Reading a minibinder interface on TsaE, substitution by substitution

The surface of TsaE covered by this minibinder spans short helices, loops and part of a β-sheet, with many acidic side chains surrounding a few aromatic ones. TsaE, here from a bacterium of the Terrabacteria group, is a tRNA threonylcarbamoyladenosine biosynthesis protein. The 66-residue binder meets it through helix 1, the loop after that helix, and helix 3.

Target sequence: METYQLRNEAETISFGERIGAFLKPNDVIILDGDLGAGKTTLTKGIAKSLGIQRYVKSPTYTIVHEYRDGRIPLFHIDAYRLEEGGADDIGFDEYFDGNGVMVVEWPQYIEEYLPEEYLKIALDLNSDNTQRFLTVEPNGARYEKIEQAIEDEVNGR

Starting binder: SPRALRSRQMDIARAIRHASGAEIERRAREHGRYVAGLTDPQEIEEGLHFLRFLYRLAAKRAREEQ

Folding the sequences together gives this model.
Amino acid sequence: METYQLRNEAETISFGERIGAFLKPNDVIILDGDLGAGKTTLTKGIAKSLGIQRYVKSPTYTIVHEYRDGRIPLFHIDAYRLEEGGADDIGFDEYFDGNGVMVVEWPQYIEEYLPEEYLKIALDLNSDNTQRFLTVEPNGARYEKIEQAIEDEVNGR
Amino acid sequence: SPRALRSRQMDIARAIRHASGAEIERRAREHGRYVAGLTDPQEIEEGLHFLRFLYRLAAKRAREEQ
């Protein structure tokens, strides 16, 4: 588990691009962070690395947003509003086996559908919101390899 | 803090992944006491939202167990 300081929006996008370069079909990323911590900006970087031309959340009330115009599909899942029900109707198993990359927010509402292994990215602001930090927390052997590859690239190795 | 609340809620979600309706309801009551101690309005809203989810899931699982 490694923590990195991000000085601005451009560094957040670049870190997302770095993560995206190591992703393969069916990889799962869990995003943890407060509003304004940079989750959307990081996801734009991931999408850019996948060759997605325009990363824009749909204005509809869909739980899953699909972006299929890159080299690997991106499935963005925002489960916050599942209190209204309908989780069983979404077909999350189809997405988890859908040969795309999953980016998941609010995973507690769909925990029974999540795989045992995933890459957690925590985004934090310090107490006065002047410094931004990104923590990479791998869960599983594949994601430990991704973490190591990211660390090696950051250190110029 | 919002991060502490989310971490607690994620732990609960993992623990109830295959739990009975009765177990989910017991955990919901315990979490309700935690939420009752919160003072930040955004944390209270998120806590109440998760409590509603837990009670609805508990009821759903109790029906499926019959």

All structures and binding changes here come from computer predictions of each variant's interface, not from measurements. Each design adds substitutions to the running best, initially the starting binder, and is compared with it.

Design 1 combines p.Met10Gln and p.Arg56Trp, and the modelled interface deteriorates sharply. Binder Met10, in helix 1, rests against target Pro107 and Gln108, while Arg56, in helix 3, only grazes target Glu84. The variant cannot be placed with confidence. Either a polar amide in a packing site or a bulky ring beside an acid could be responsible.

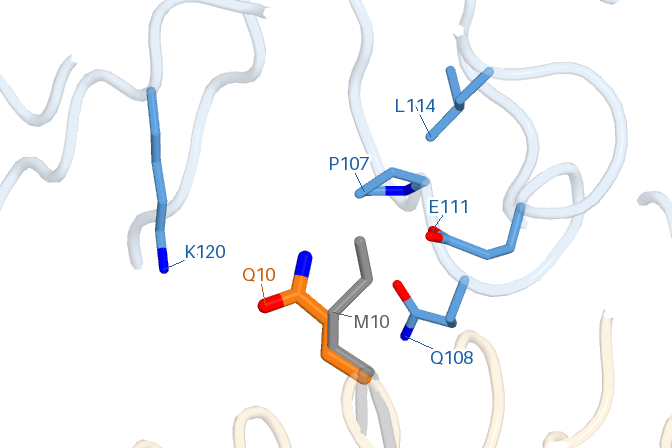
Close-up of p.Met10Gln near target Pro107, Gln108 and Glu111, with the old side chain gray, the new one orange and target residues blue. Each close-up shows one of several predicted models, with close polar atoms joined by dashes; the text follows the consensus of the predictions, so the two can differ.

Design 2 pairs p.Arg3Gly with p.Ala13Leu and is predicted to diminish binding greatly. In binder helix 1, Arg3 forms a salt bridge with target Asp124, and Ala13 fits against target Gln108 and Glu111. No reliable binding mode emerges. Glycine removes a charge and tends to loosen helices, while leucine may crowd the alanine's site, but their effects cannot be separated.

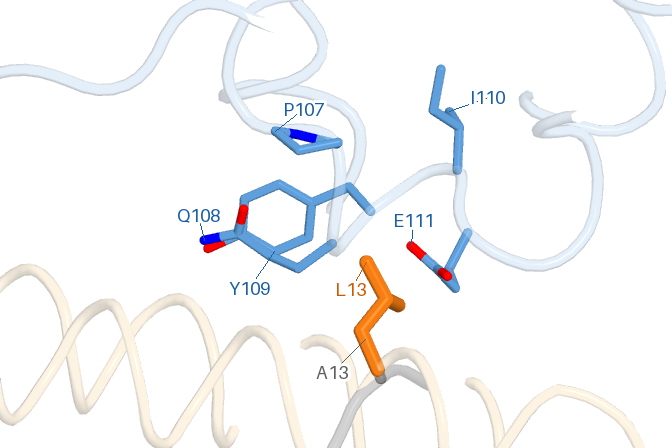
The p.Ala13Leu substitution beside target Gln108 and Glu111.

Design 3 carries p.Arg17Gly, and predicted affinity falls steeply. From the loop after helix 1, binder Arg17 hydrogen-bonds to the backbone of target Glu111 and Leu114, lies against Glu112 and pairs with the charge of Glu116. Glycine has no side chain for any of this, which probably explains why the complex becomes uncertain.

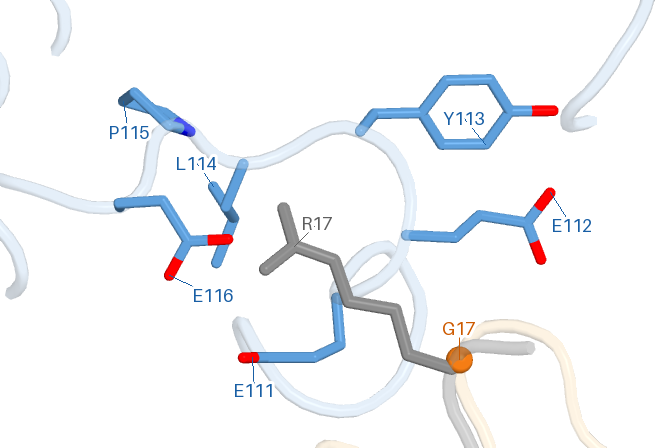
The p.Arg17Gly substitution near target Glu111, Glu112, Leu114 and Glu116.

Design 4 introduces p.Phe53Met, which is computed to be unfavorable. Binder Phe53, in helix 3, leans on target Tyr109, and with methionine the binder's position is in doubt. A flexible chain may be a poorer partner for tyrosine than a flat, rigid ring.

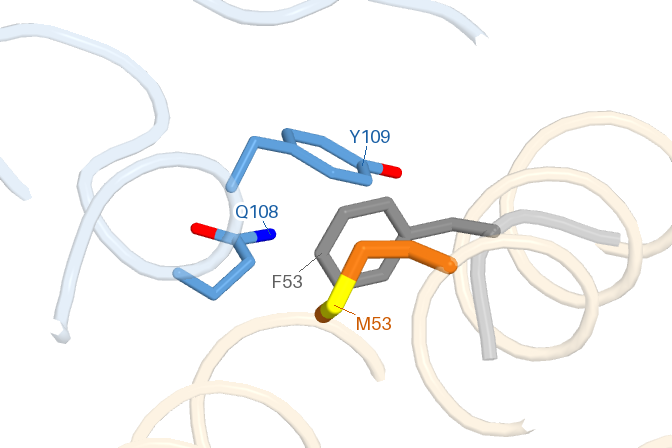
The p.Phe53Met substitution with target Gln108 and Tyr109.

Design 5 makes the substitution p.Arg17Phe, and the modelled interface deteriorates badly. No dependable placement is found. Phenylalanine offers bulk, but neither hydrogen-bond donors for the target backbone nor a charge for target Glu116, so filling the space appears insufficient.

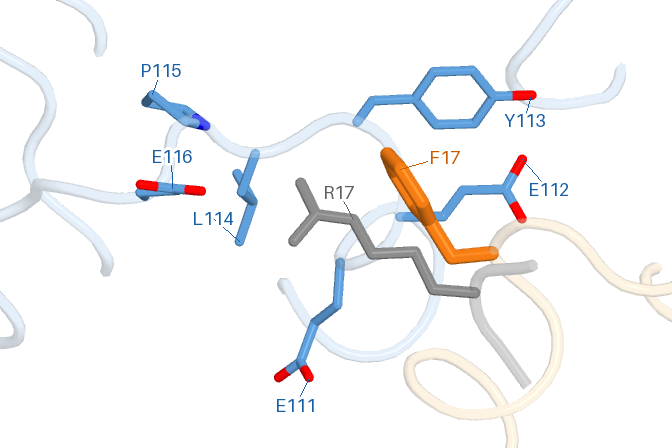
The p.Arg17Phe substitution facing target Glu111, Leu114 and Glu116.

Design 6 joins p.Ala13Pro and p.Arg17His, with a large fall in predicted affinity. The model leaves the arrangement unresolved. Proline could distort binder helix 1 where it meets target Gln108 and Glu111, and histidine, shorter than arginine and mostly neutral, may miss target Glu116. Either could be enough.

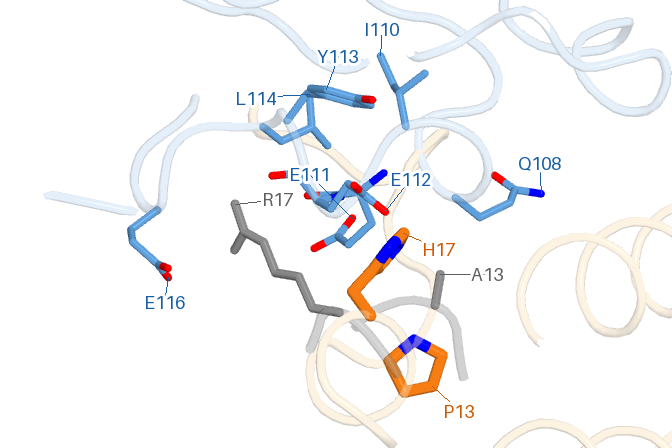
The p.Ala13Pro and p.Arg17His substitutions near target Gln108, Glu111 and Glu116.

Design 7 combines p.Pro2Leu and p.Ser7Asp and is predicted to boost binding greatly. Both sit in binder helix 1. Pro2 lies against target Asp34, which the leucine only brushes. Ser7 has no stable partner, whereas Asp7 forms a salt bridge with target Lys120, despite approaching the like-charged target Asp32. That bridge is a plausible source of the gain, though neither substitution is tested alone. Both are carried forward in the new running best.

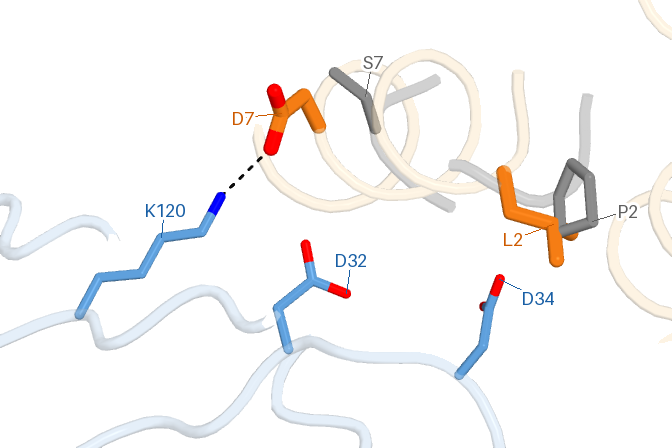
The p.Pro2Leu and p.Ser7Asp substitutions with target Asp32, Asp34 and Lys120.

Design 8 carries p.Arg14Tyr, and the modelled interface improves. In the running best, binder Arg14 in helix 1 touches target Glu111 and hydrogen-bonds to target Tyr118. Tyrosine keeps the packing and gives up the hydrogen bond, while binder Gln9 comes to rest on target Gln108. The helix may seat a little differently, but the contacts offer no clear explanation. Tyr14 joins the running best.

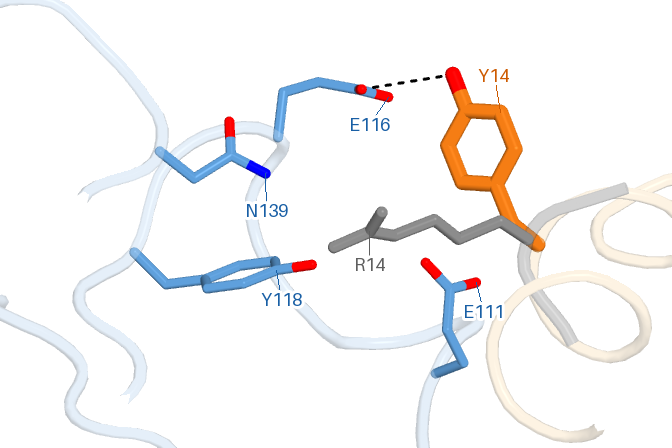
The p.Arg14Tyr substitution near target Glu111 and Tyr118.

Design 9 introduces p.Arg56Lys, and predicted affinity is essentially unchanged. Lysine lies against target Glu84 as arginine now does, keeping a positive charge beside an acid. Binder His49, Arg52 and Phe53 all lose touch with target Glu83, including a salt bridge from Arg52, which suggests those contacts are dispensable. The running best retains Arg56.

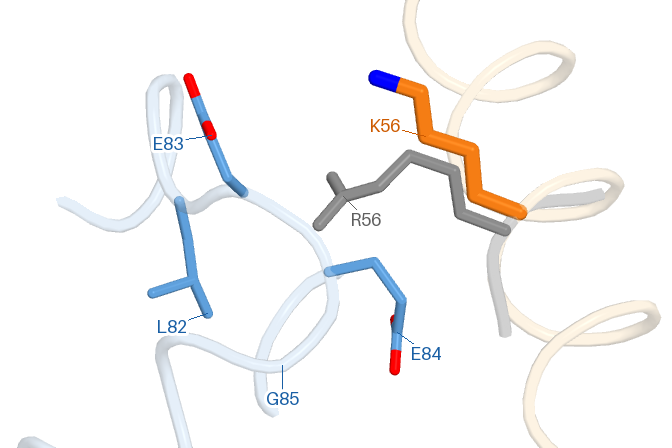
The p.Arg56Lys substitution beside target Glu83 and Glu84.

Design 10 pairs p.Met10Gln with p.Arg17Lys and is computed to be highly unfavorable. Binder Gln10 hydrogen-bonds to target Lys120 but abandons methionine's packing on Pro107, Gln108 and Glu111. Binder Lys17 still reaches target Glu112 and Glu116, yet loses the backbone hydrogen bonds and all contact with Glu111. Binder Gln9 also leaves target Gln108. Lysine seems unable to mimic arginine's branched hydrogen-bonding tip, although the cost cannot be divided between the substitutions.

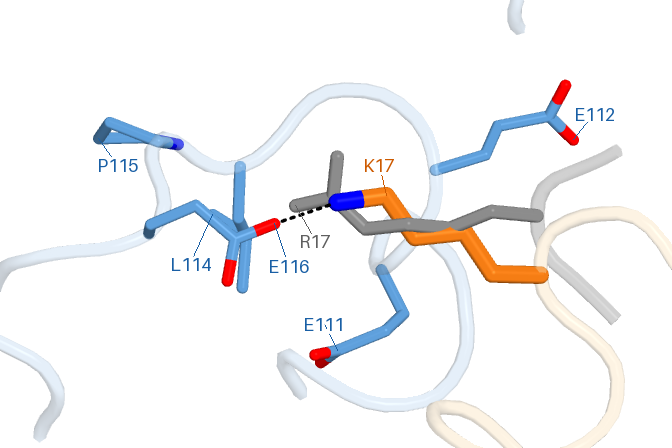
The p.Arg17Lys substitution with target Glu111, Glu112, Leu114 and Glu116.

Design 11 combines p.Glu46Val and p.Phe53Leu, and predicted affinity drops severely. In binder helix 3, Glu46 lies on target Trp106, and Phe53 on target Tyr109 and Glu83. The variant has no trustworthy placement. Leucine, like methionine earlier, lacks the ring, but the short, β-branched valine could also weaken the packing or the helix.

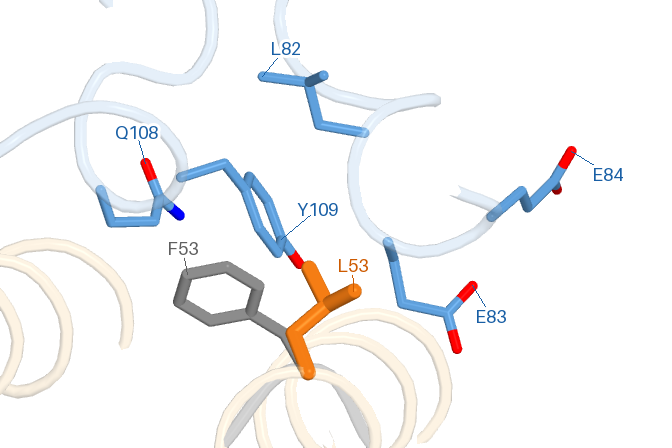
The p.Phe53Leu substitution near target Glu83 and Tyr109.

Design 12 carries p.Arg17Gln and is predicted to diminish binding sharply. Again the model cannot settle on a complex. Glutamine can donate hydrogen bonds, but it is shorter and cannot form arginine's salt bridges with target Glu111 and Glu116. Together, the variants at this position suggest a need for reach, charge and donors in the same side chain.

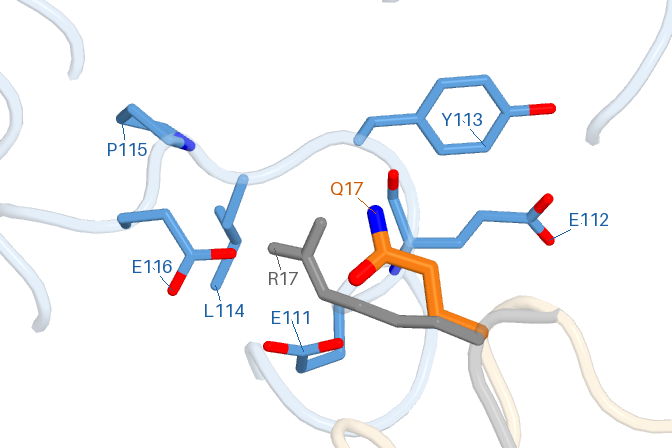
The p.Arg17Gln substitution facing target Glu111, Leu114 and Glu116.

Design 13 introduces p.Lys60Tyr, and the modelled interface deteriorates greatly. Binder Lys60, late in helix 3, forms a salt bridge with target Asp88. With neutral tyrosine there, the docking becomes unreliable, suggesting that this charge pair helps hold the end of the helix.

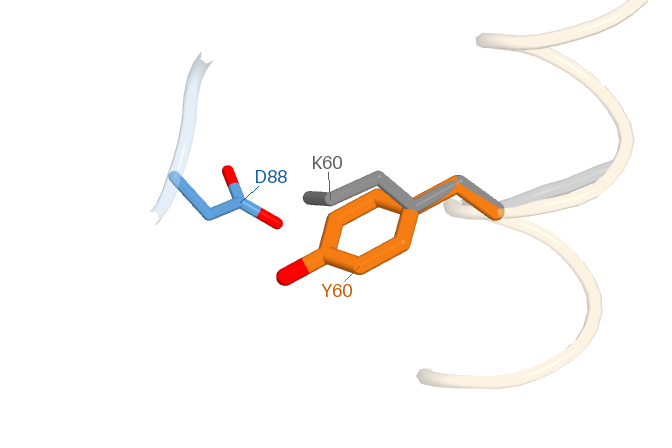
The p.Lys60Tyr substitution with target Asp88.

Design 14 makes the substitution p.Leu57Lys, and predicted affinity rises. Binder Leu57, in helix 3, has no lasting contact with the target, whereas lysine forms a salt bridge with target Glu112. Matching this acid probably accounts for the gain, which comes even though binder Gln9 slips off target Gln108. Lys57 is carried forward.

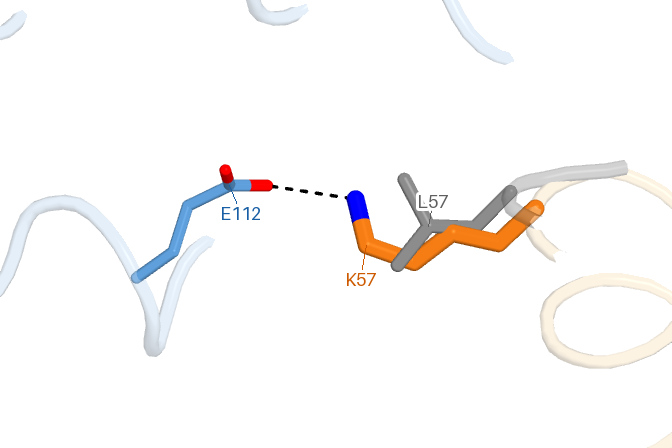
The p.Leu57Lys substitution with target Glu112.

Design 15 carries p.His49Tyr, which is computed to be very unfavorable. Binder His49, in helix 3, nestles among target Tyr80, Glu83 and Tyr109, hydrogen-bonding to Tyr109. The tyrosine keeps Tyr80 and Glu83 but loses Tyr109. Across the interface, binder Met10 and Tyr14 move from target Glu111 to Leu114, Tyr14 hydrogen-bonds to the backbone of target Pro115, and binder Arg17 loses its salt bridge with Glu111. The larger ring seems to shift the whole binder.

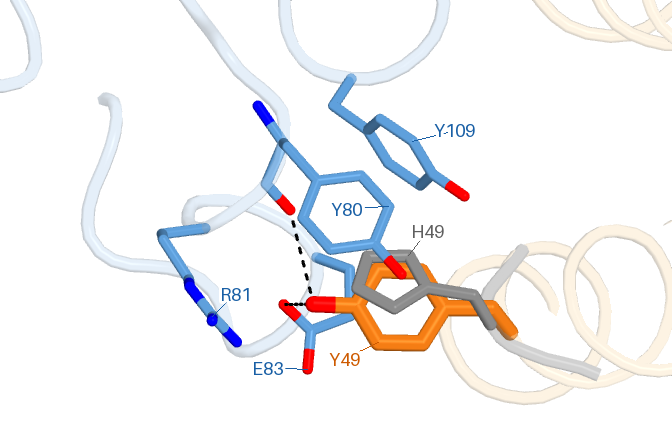
The p.His49Tyr substitution among target Tyr80, Glu83 and Tyr109.

Design 16 introduces p.Tyr14Arg, and the modelled interface holds steady. The restored binder arginine rests on target Glu111 and regains its hydrogen bond to target Tyr118. Tyrosine's earlier advantage does not show here, so it may depend on the surrounding sequence. The running best keeps Tyr14.

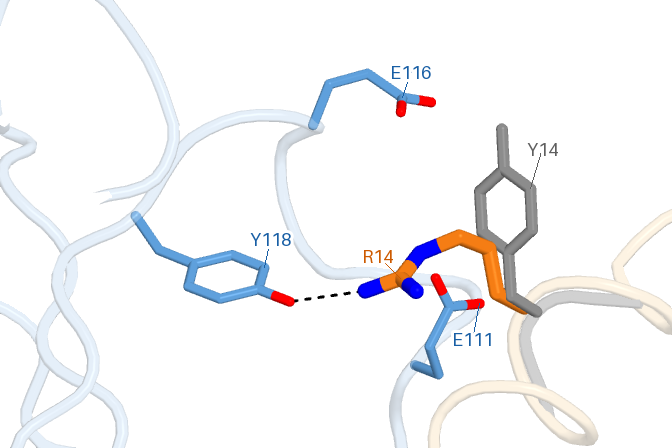
The p.Tyr14Arg substitution near target Glu111 and Tyr118.

Design 17 pairs p.Tyr14Arg with p.Asp40Ser, and predicted affinity falls a long way. No confident complex results. Since Arg14 alone is neutral, suspicion rests on Ser40 or on the combination. Binder Asp40 sits in the loop before helix 3 without a regular target partner, so contacts do not explain the loss, though it may help position that helix.

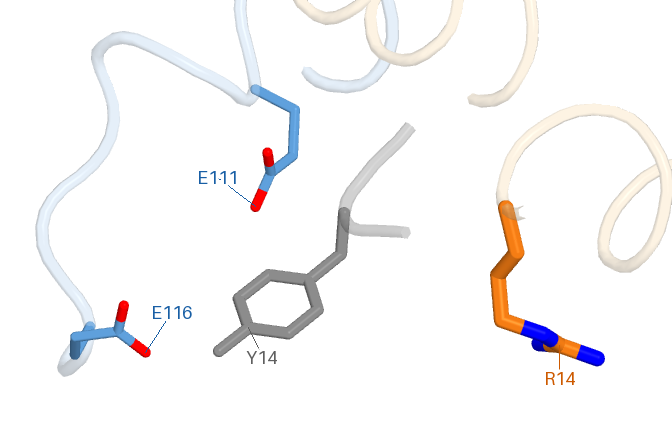
The p.Tyr14Arg substitution beside target Glu111 and Glu116.

Design 18 carries p.Glu25Leu and is computed to be about neutral. Neither side chain at this position in binder helix 2 engages the target consistently, which fits the lack of effect. The substitution is not kept.

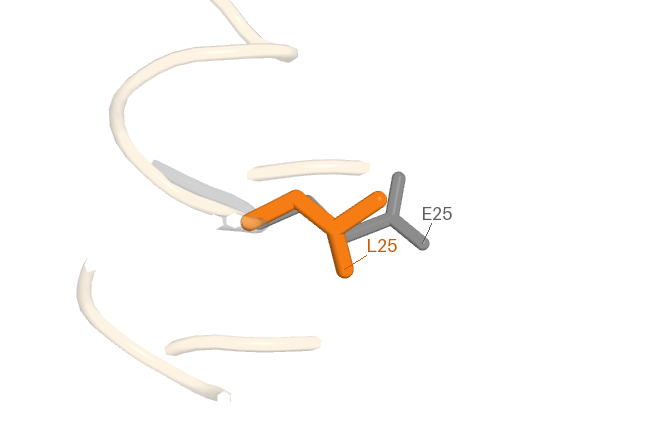
The p.Glu25Leu substitution, with no target residue close enough to draw.

The overall best is design 14, which carries p.Pro2Leu, p.Ser7Asp, p.Arg14Tyr and p.Leu57Lys. Its interface is modelled with confidence, and it is predicted to bind far better than the starting binder.

Final binder: SLRALRDRQMDIAYAIRHASGAEIERRAREHGRYVAGLTDPQEIEEGLHFLRFLYRKAAKRAREEQ

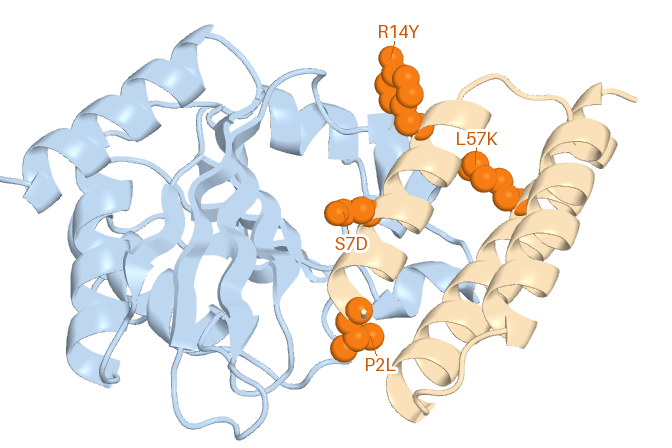
The whole final complex, with the target pale blue, the binder pale orange and the side chains that differ from the start as orange spheres.

The predictions favor a binder that meets this acidic surface with well-placed positive charges. Binder Arg17 has the strongest support, tying together the target's backbone, Glu111 and Glu116. Binder Lys60 pairs with target Asp88, and Lys57 with target Glu112. Binder Arg3 and Arg6 reach the acids around target Asp124 and Asp34, though their separate contributions are untested. Opposite target Lys120, an acid such as binder Asp7 appears suitable.

Around target Tyr109, the models prefer the compact, hydrogen-bonding ring of binder His49 and the aromatic Phe53, with Phe50 alongside. Binder Met10 and the small Ala13 cover the area around target Gln108, and Glu46 rests on target Trp106. These are worth keeping, although they were changed only in pairs. Binder position 14 accepts tyrosine or arginine, and position 56 arginine or lysine. The predictions argue against replacing Arg17, removing the charge at position 60, enlarging His49 to tyrosine or giving up the ring at position 53, and they call for caution at binder Asp40, even though it lies outside the contact surface.